# Reshaping a nanobody against a putative gamma-glutamylcyclotransferase

The target is a putative gamma-glutamylcyclotransferase from the yeast Ogataea, or possibly one domain of it.

Target sequence: MDGLSLFCYGPTVSPDVVFEVLDTDPDSSNLHIYKARLPDHKQVAVRNASYSAVIPHQGDYVDGLLVDGLSDQDLRHMDYFEGYEFASVPVKVQLLDPIDIRHGDHDGRTEINNTTFKAGLCYIWNDSYDRLEL

The binder is a nanobody, numbered sequentially along its chain.

Starting sequence: EVQLVESGGGLVQPGGSLRLSCAASGSTSRILSSAWYRQAPGKGRELVAGITYAGRTNYADSVKGRFTISRDNAKNTLYLQMNSLRPEDTAVYYCAFSRRYSVDDIDSAYWGQGTLVTVSS

The two are predicted to dock like this:
């Protein structure tokens, strides 16, 4: 598989936000976006803020998007957007639907298996847990 | 928890120029849009110029061609270059930052305390 995969939650569950952050024309992009689940994590509110964060937590899960085909430059854009409060870490992500939500087709490049996980990255909370509503 | 501090306002003659700055500090992660608003005495707050994360801009008709919004992503600083100033540009200028795609949702935006611009002969 070419490129890198990123599990997106929060504001980046909107493909329009993803393309805004990547500074990429959606019409010319080769990115593929799928509904996905990140197991053994949970999404929590950031205290006194309008956004949430994901942290590891066995037995919970977070539903979101998997964006596939990212370049190293795309990840630099994401690093800047996410800032110091989040760090990208390796994760395993389950696809929930074989349909690329941008193209609406099954072109044979993505297979769904209930037990198949795809390697990717996720921006995990990278500051004090005192700032989280656990 | 985003803190915004405007600067660069002052007294200027008609036809003059000013450059406003808005420095953001605190939890600036995931900011998607920024804007300048202004409020003249006795009037409501109105949009002057907006800019998205990727740099797409929009302007009020009254300032097009005279004002330029820009953003330095590395410094988390928003600018407004104001040229050919007119007396009707007199107002308190506020910067706004939002984690929404647009800053027109006033309730979800972070606001500075404002900087006064006075255009008078």

The site spans a target helix carrying V17, E20 and V21, a loop around Y51, and the aromatic and acidic stretch from Y80 to F86. All structures and binding effects here are computed, and none has been tested experimentally. Each design is compared with the template, the best design so far, which begins as the starting nanobody.

## S29F + S33T

In the binder's CDR1, S29 hydrogen-bonds to target E85 and the E82 backbone and rests against F86, while S33 has no steady contact. The double replacement is a poorer predicted binder, with no reliable placement on the target. Phenylalanine cannot make serine's side-chain hydrogen bonds, which may matter, but the two effects cannot be separated here.

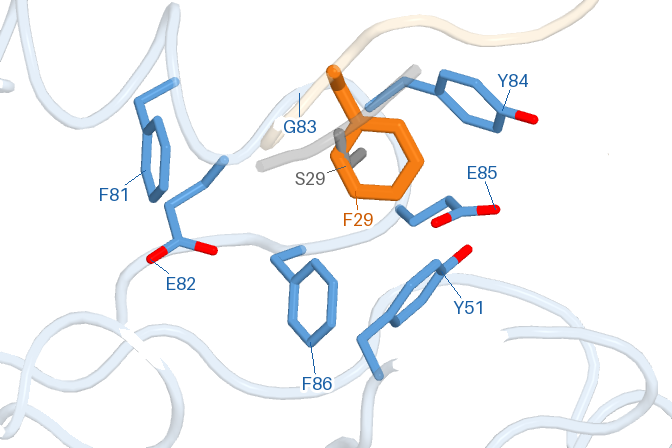
S29F near target E82, E85 and F86, with the old side chain in gray, the new one in orange and target residues in blue. In every panel, a dashed line is a polar contact in that particular model; the discussion ignores those that don't recur across predictions.

## R30L

Binder R30, also in CDR1, touches target Y9, P11, F81, E82 and F86. It forms a salt bridge with E82 and hydrogen bonds to Y9 and the S52 and F81 backbones. Leucine brings a large predicted loss, and the complex becomes uncertain. It keeps some greasy surface but probably lacks the reach and charge this spot needs.

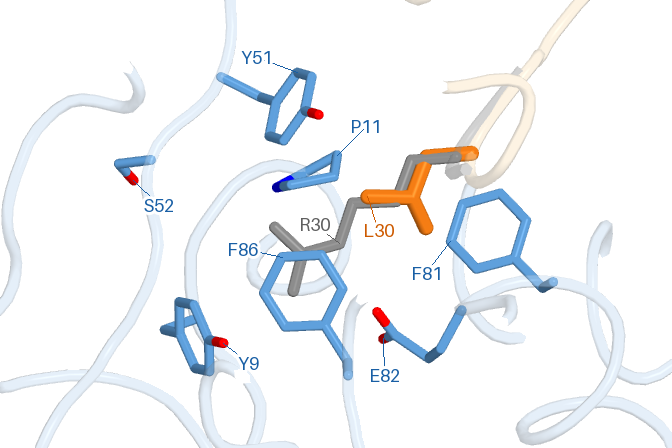
R30L overlaid on the template's pose, near target Y9, F81, E82 and F86.

## S29T + A54H

Binder S29 bonds to target E82 and E85, and A54 in CDR2 bonds through its backbone to target E20. Predicted affinity falls sharply, and no dependable pose emerges. Threonine's extra methyl or histidine's ring could crowd the interface, but neither is tested alone.

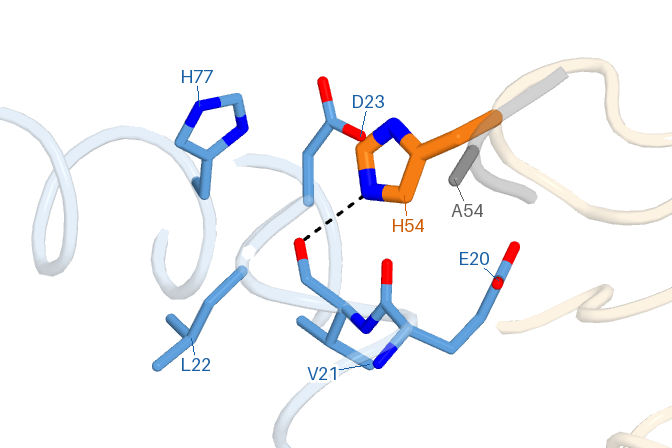
A54H beside target E20, V21 and D23.

## S29A + R30V

These replacements alter the neighboring binder residues that both bond to target E82. The design is a much poorer predicted binder, without a settled position. Both side chains lose their polar groups, and given R30L, removing the arginine could be explanation enough.

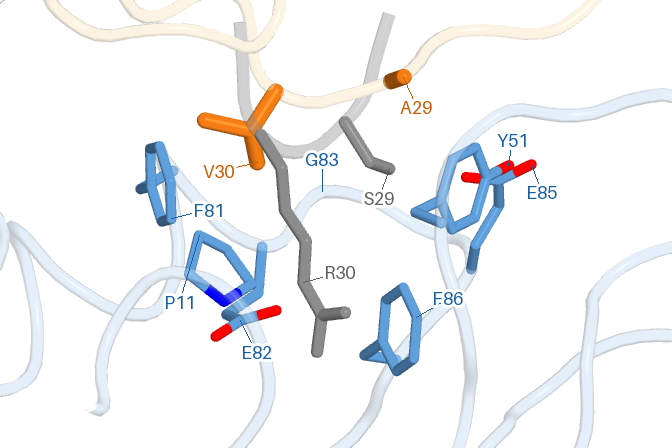
S29A + R30V overlaid on the template's pose, near target F81, E82 and E85.

## I31Y

Binder I31 in CDR1 only grazes target F81. Tyrosine is expected to reduce affinity greatly, and the model cannot place the nanobody with confidence. So faint a contact does not explain this, though isoleucine may help shape the loop.

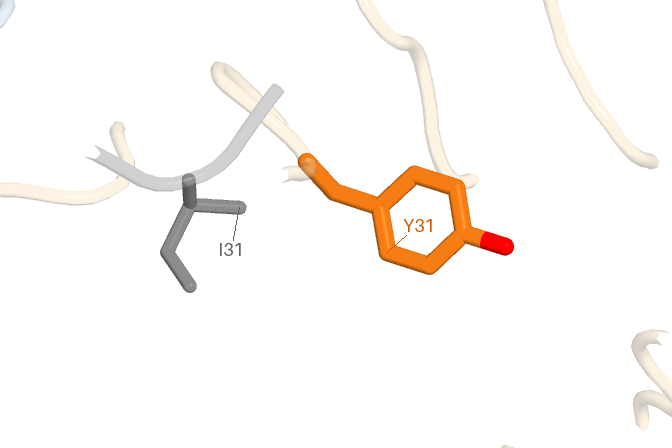
I31Y, with no target residue close enough to draw.

## T52L + Y53I

In CDR2, binder T52 hydrogen-bonds to target E20. Its neighbor Y53 lies against target V21, Y80 and F81, and bonds to E20 and the F81 backbone. Predicted affinity is about unchanged, so the template stays.

Those hydrogen bonds disappear, but L52 leans on E20, I53 touches E20, V21, Y80 and F81, and binder N73 gains a bond to Y80. The new contacts may offset the lost ones.

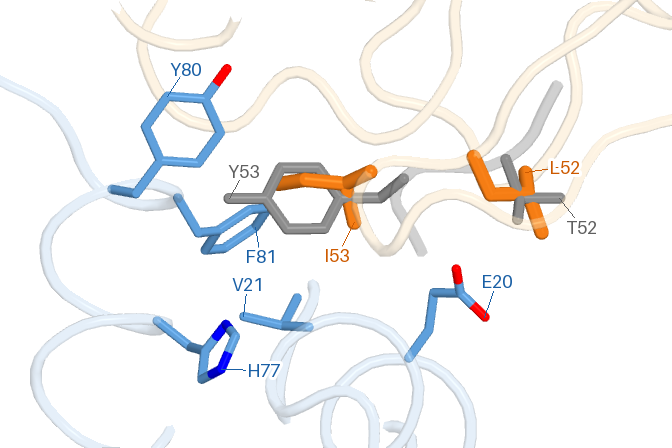
T52L + Y53I beside target E20, V21, Y80 and F81.

## S27D

Binder S27 in CDR1 sits against target Y51 and hydrogen-bonds to E85 and R131. Aspartate is expected to hurt badly, leaving the binding geometry unresolved. Placing a negative charge beside E85 is a plausible cause, even with R131 nearby.

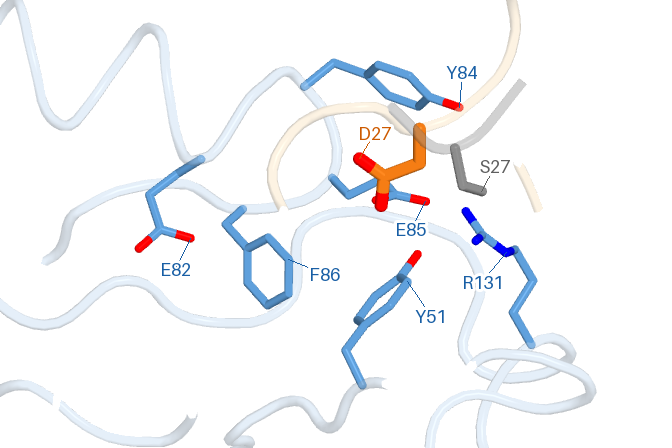
S27D overlaid on the template's pose, near target Y51, E85 and R131.

## A54K

Binder A54 holds target E20 through its backbone. Lysine gives a predicted loss and no trustworthy pose. A positive charge might seem suited to this acidic area, but the turn may accommodate a small side chain more easily, which would also fit the design containing A54H.

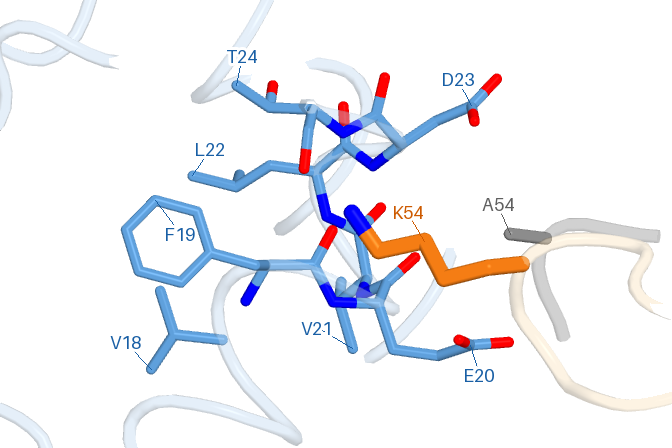
A54K overlaid on the template's pose, near target E20 and D23.

## Y101L + S108Y

In CDR3, binder Y101 touches and hydrogen-bonds to target E20, whereas S108 makes no lasting contact. This pair is a better predicted binder and becomes the template.

L101 gives up the hydrogen bond but touches both V17 and E20, and Y108 stays clear of the target. Elsewhere, binder S29 loses its bond to the E82 backbone. Leucine may fit the helix's nonpolar surface better, although an indirect contribution from Y108 cannot be excluded.

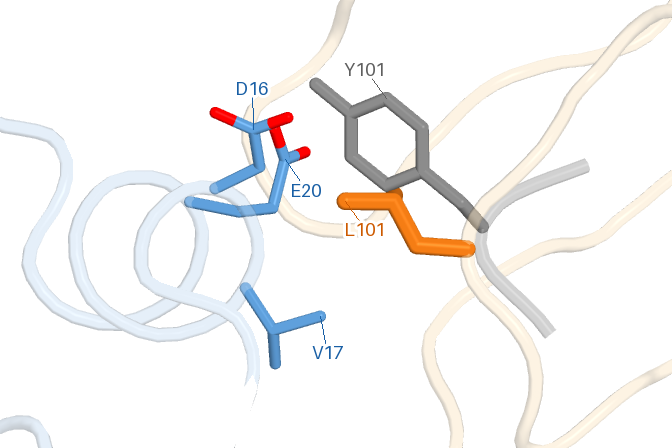
Y101L beside target D16, V17 and E20.

## Y53R

In the new template, binder Y53 covers target V21 and F81 and keeps its backbone bond to E20. With arginine, predicted affinity falls.

R53 retains that bond and touches E20 and F81, but leaves V21. Binder R99 gains a bond to target S50, while binder S27 and S29 lose theirs to E85, and R30 its bond to Y9. A charged side chain probably suits the hydrophobic V21 and F81 patch less well.

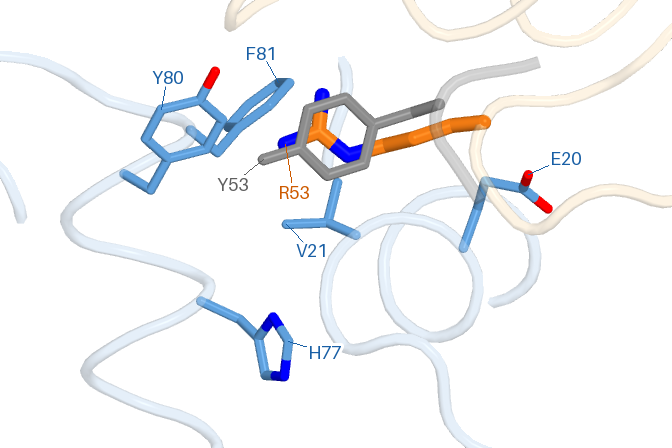
Y53R near target E20, V21 and F81.

## S29L + Y53L

Binder S29 now bonds only to target E85, and Y53 meets E20, V21 and F81. Two leucines produce a large predicted loss, with no convincing complex. Isoleucine was tolerated at 53 alongside T52L, so losing the ring is not a clear explanation, and either replacement could be responsible.

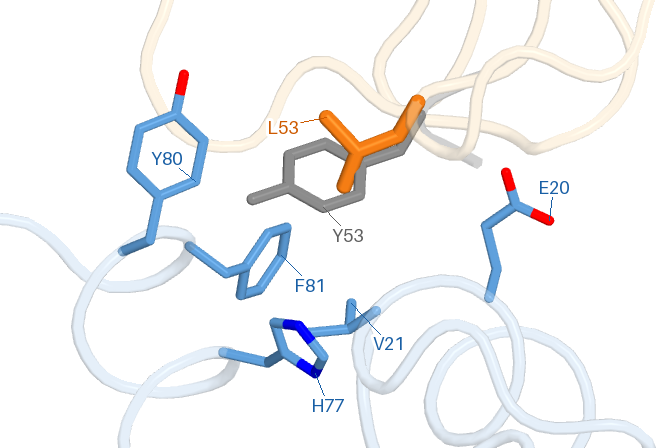
Y53L near target V21, Y80 and F81.

## S29F

This time binder S29, with its hydrogen bond to target E85, is replaced alone. Phenylalanine is expected to enhance affinity and is carried forward.

F29 settles against target G83 and Y84, while binder R30 loses its bonds to Y9 and the S52 backbone. Glycine has no side chain, so it may leave room for a ring to lie close to the loop, repaying the lost bonds.

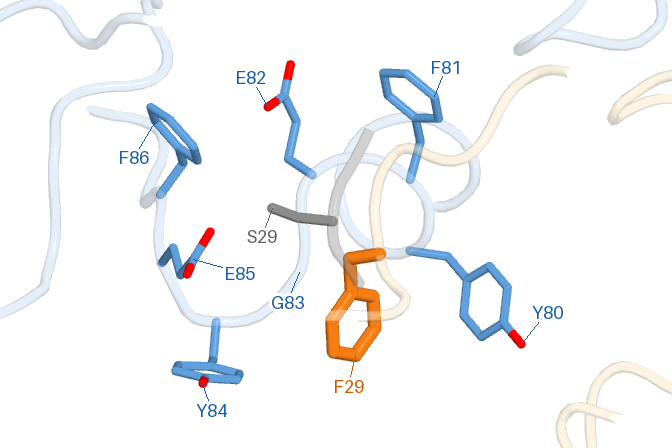
S29F beside target G83, Y84 and E85.

## S33T

Binder S33 has no steady contact with the target. Threonine brings a predicted gain and joins the template.

T33 makes no steady contact either, but binder E1 now touches target Y51, and binder R30 bonds to the E82 backbone. The branched side chain may act indirectly by adjusting CDR1. Notably, S29F + S33T was a predicted loss in the starting nanobody, yet each helps once Y101L + S108Y is present, so their effect appears to depend on the background.

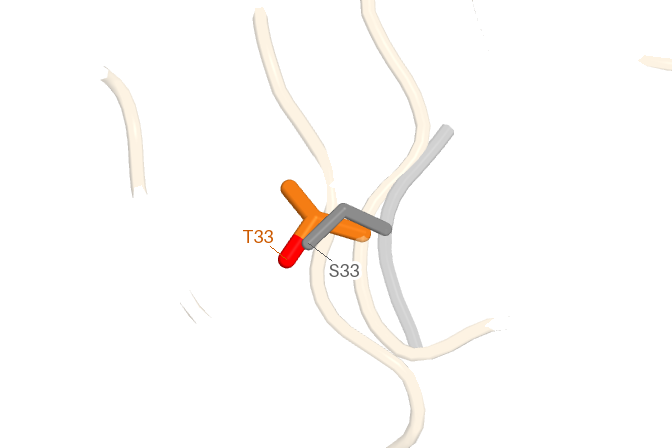
S33T, with no target residue close enough to draw.

## R100I

Binder R100 in CDR3 has no persistent target partner. Isoleucine makes a far poorer predicted binder, whose placement is unclear. Direct contacts offer no explanation. Arginine might support the loop or complement the site's negative charge from a distance.

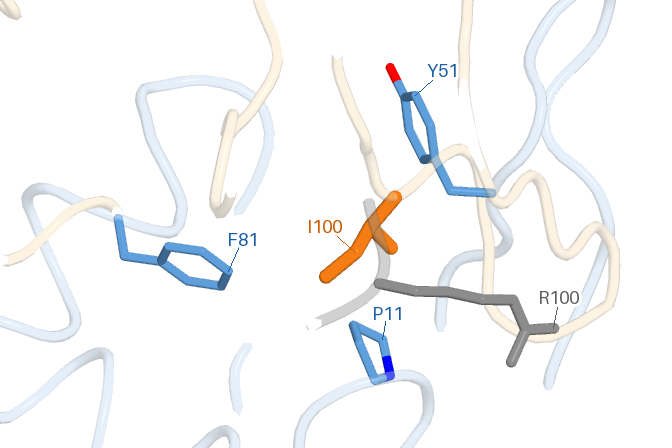
R100I overlaid on the template's pose, with target P11, Y51 and F81.

## S27N + T52S

Binder S27 now hydrogen-bonds to target Y51, and T52 to E20. Together the replacements are expected to reduce affinity.

S52 keeps the E20 bond, while N27 switches to E85. Binder R30 gains a salt bridge with E82 but loses its bond to Y51, and binder E1 leaves A49 and Y51. A looser hold on the Y51 loop may be the cost, though neither replacement is isolated.

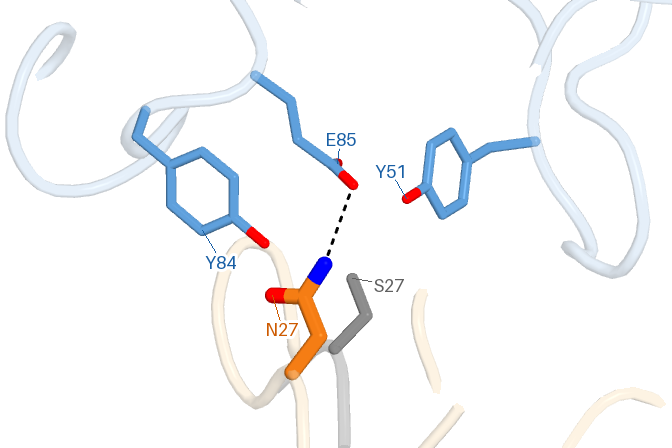
S27N near target Y51, Y84 and E85.

## Y53W

Binder Y53 rests on target E20, V21 and F81, with its backbone bonded to E20. Tryptophan causes a steep drop in predicted affinity.

W53 keeps these contacts, reaches Y80 and bonds to the V21 backbone. Across the interface, however, binder E1 and R30 both lose Y51, although R30 gains a salt bridge with E82. The larger ring may shift the nanobody, improving local contact at the expense of the overall fit.

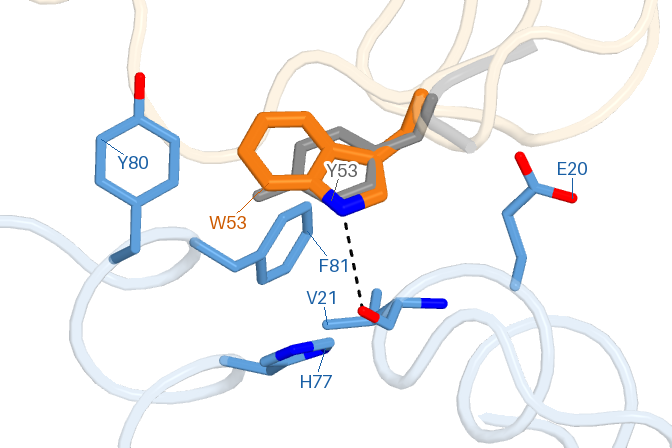
W53 replacing Y53 among target E20, V21, Y80 and F81.

## What the target wants from a binder

The best design carries S29F + S33T + Y101L + S108Y. It is a far better predicted binder than the start, with a confidently modeled interface.

Final sequence: EVQLVESGGGLVQPGGSLRLSCAASGSTFRILTSAWYRQAPGKGRELVAGITYAGRTNYADSVKGRFTISRDNAKNTLYLQMNSLRPEDTAVYYCAFSRRLSVDDIDYAYWGQGTLVTVSS

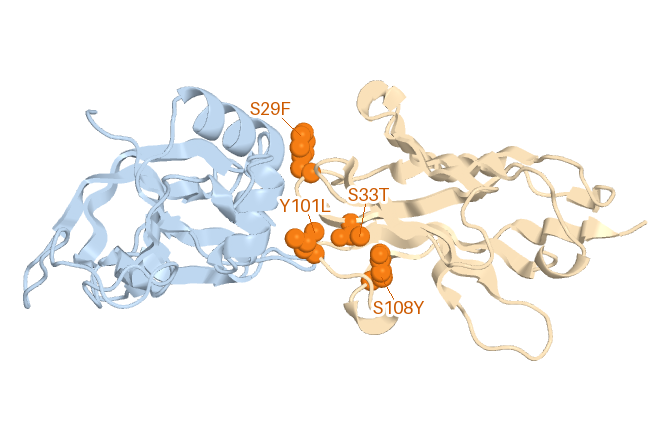
The final complex, with the target in pale blue, the binder in pale orange and the replaced side chains as orange spheres.

The predictions favor a long, positive arginine at binder position 30, which ends up against target Y51, F81, E82 and F86, with a salt bridge to E85. Around it, they favor a small, neutral serine at 27 and, in this background, phenylalanine at 29 and threonine at 33. Target Y51 seems worth holding, as both later designs that loosen it lose predicted affinity.

On the helix, target E20 gathers polar bonds from binder T52, R56 and the backbones of 53 and 54. Nonpolar surface nearby is covered by binder L32, Y53 and L101, the last favored together with Y108. Position 53 does well with tyrosine, and tolerates isoleucine alongside T52L.

The predictions argue against aspartate at 27, shorter hydrophobic residues at 30, arginine or tryptophan at 53, and lysine at 54. They also favor keeping I31 and R100 over the replacements tried, even though these residues make little or no direct contact.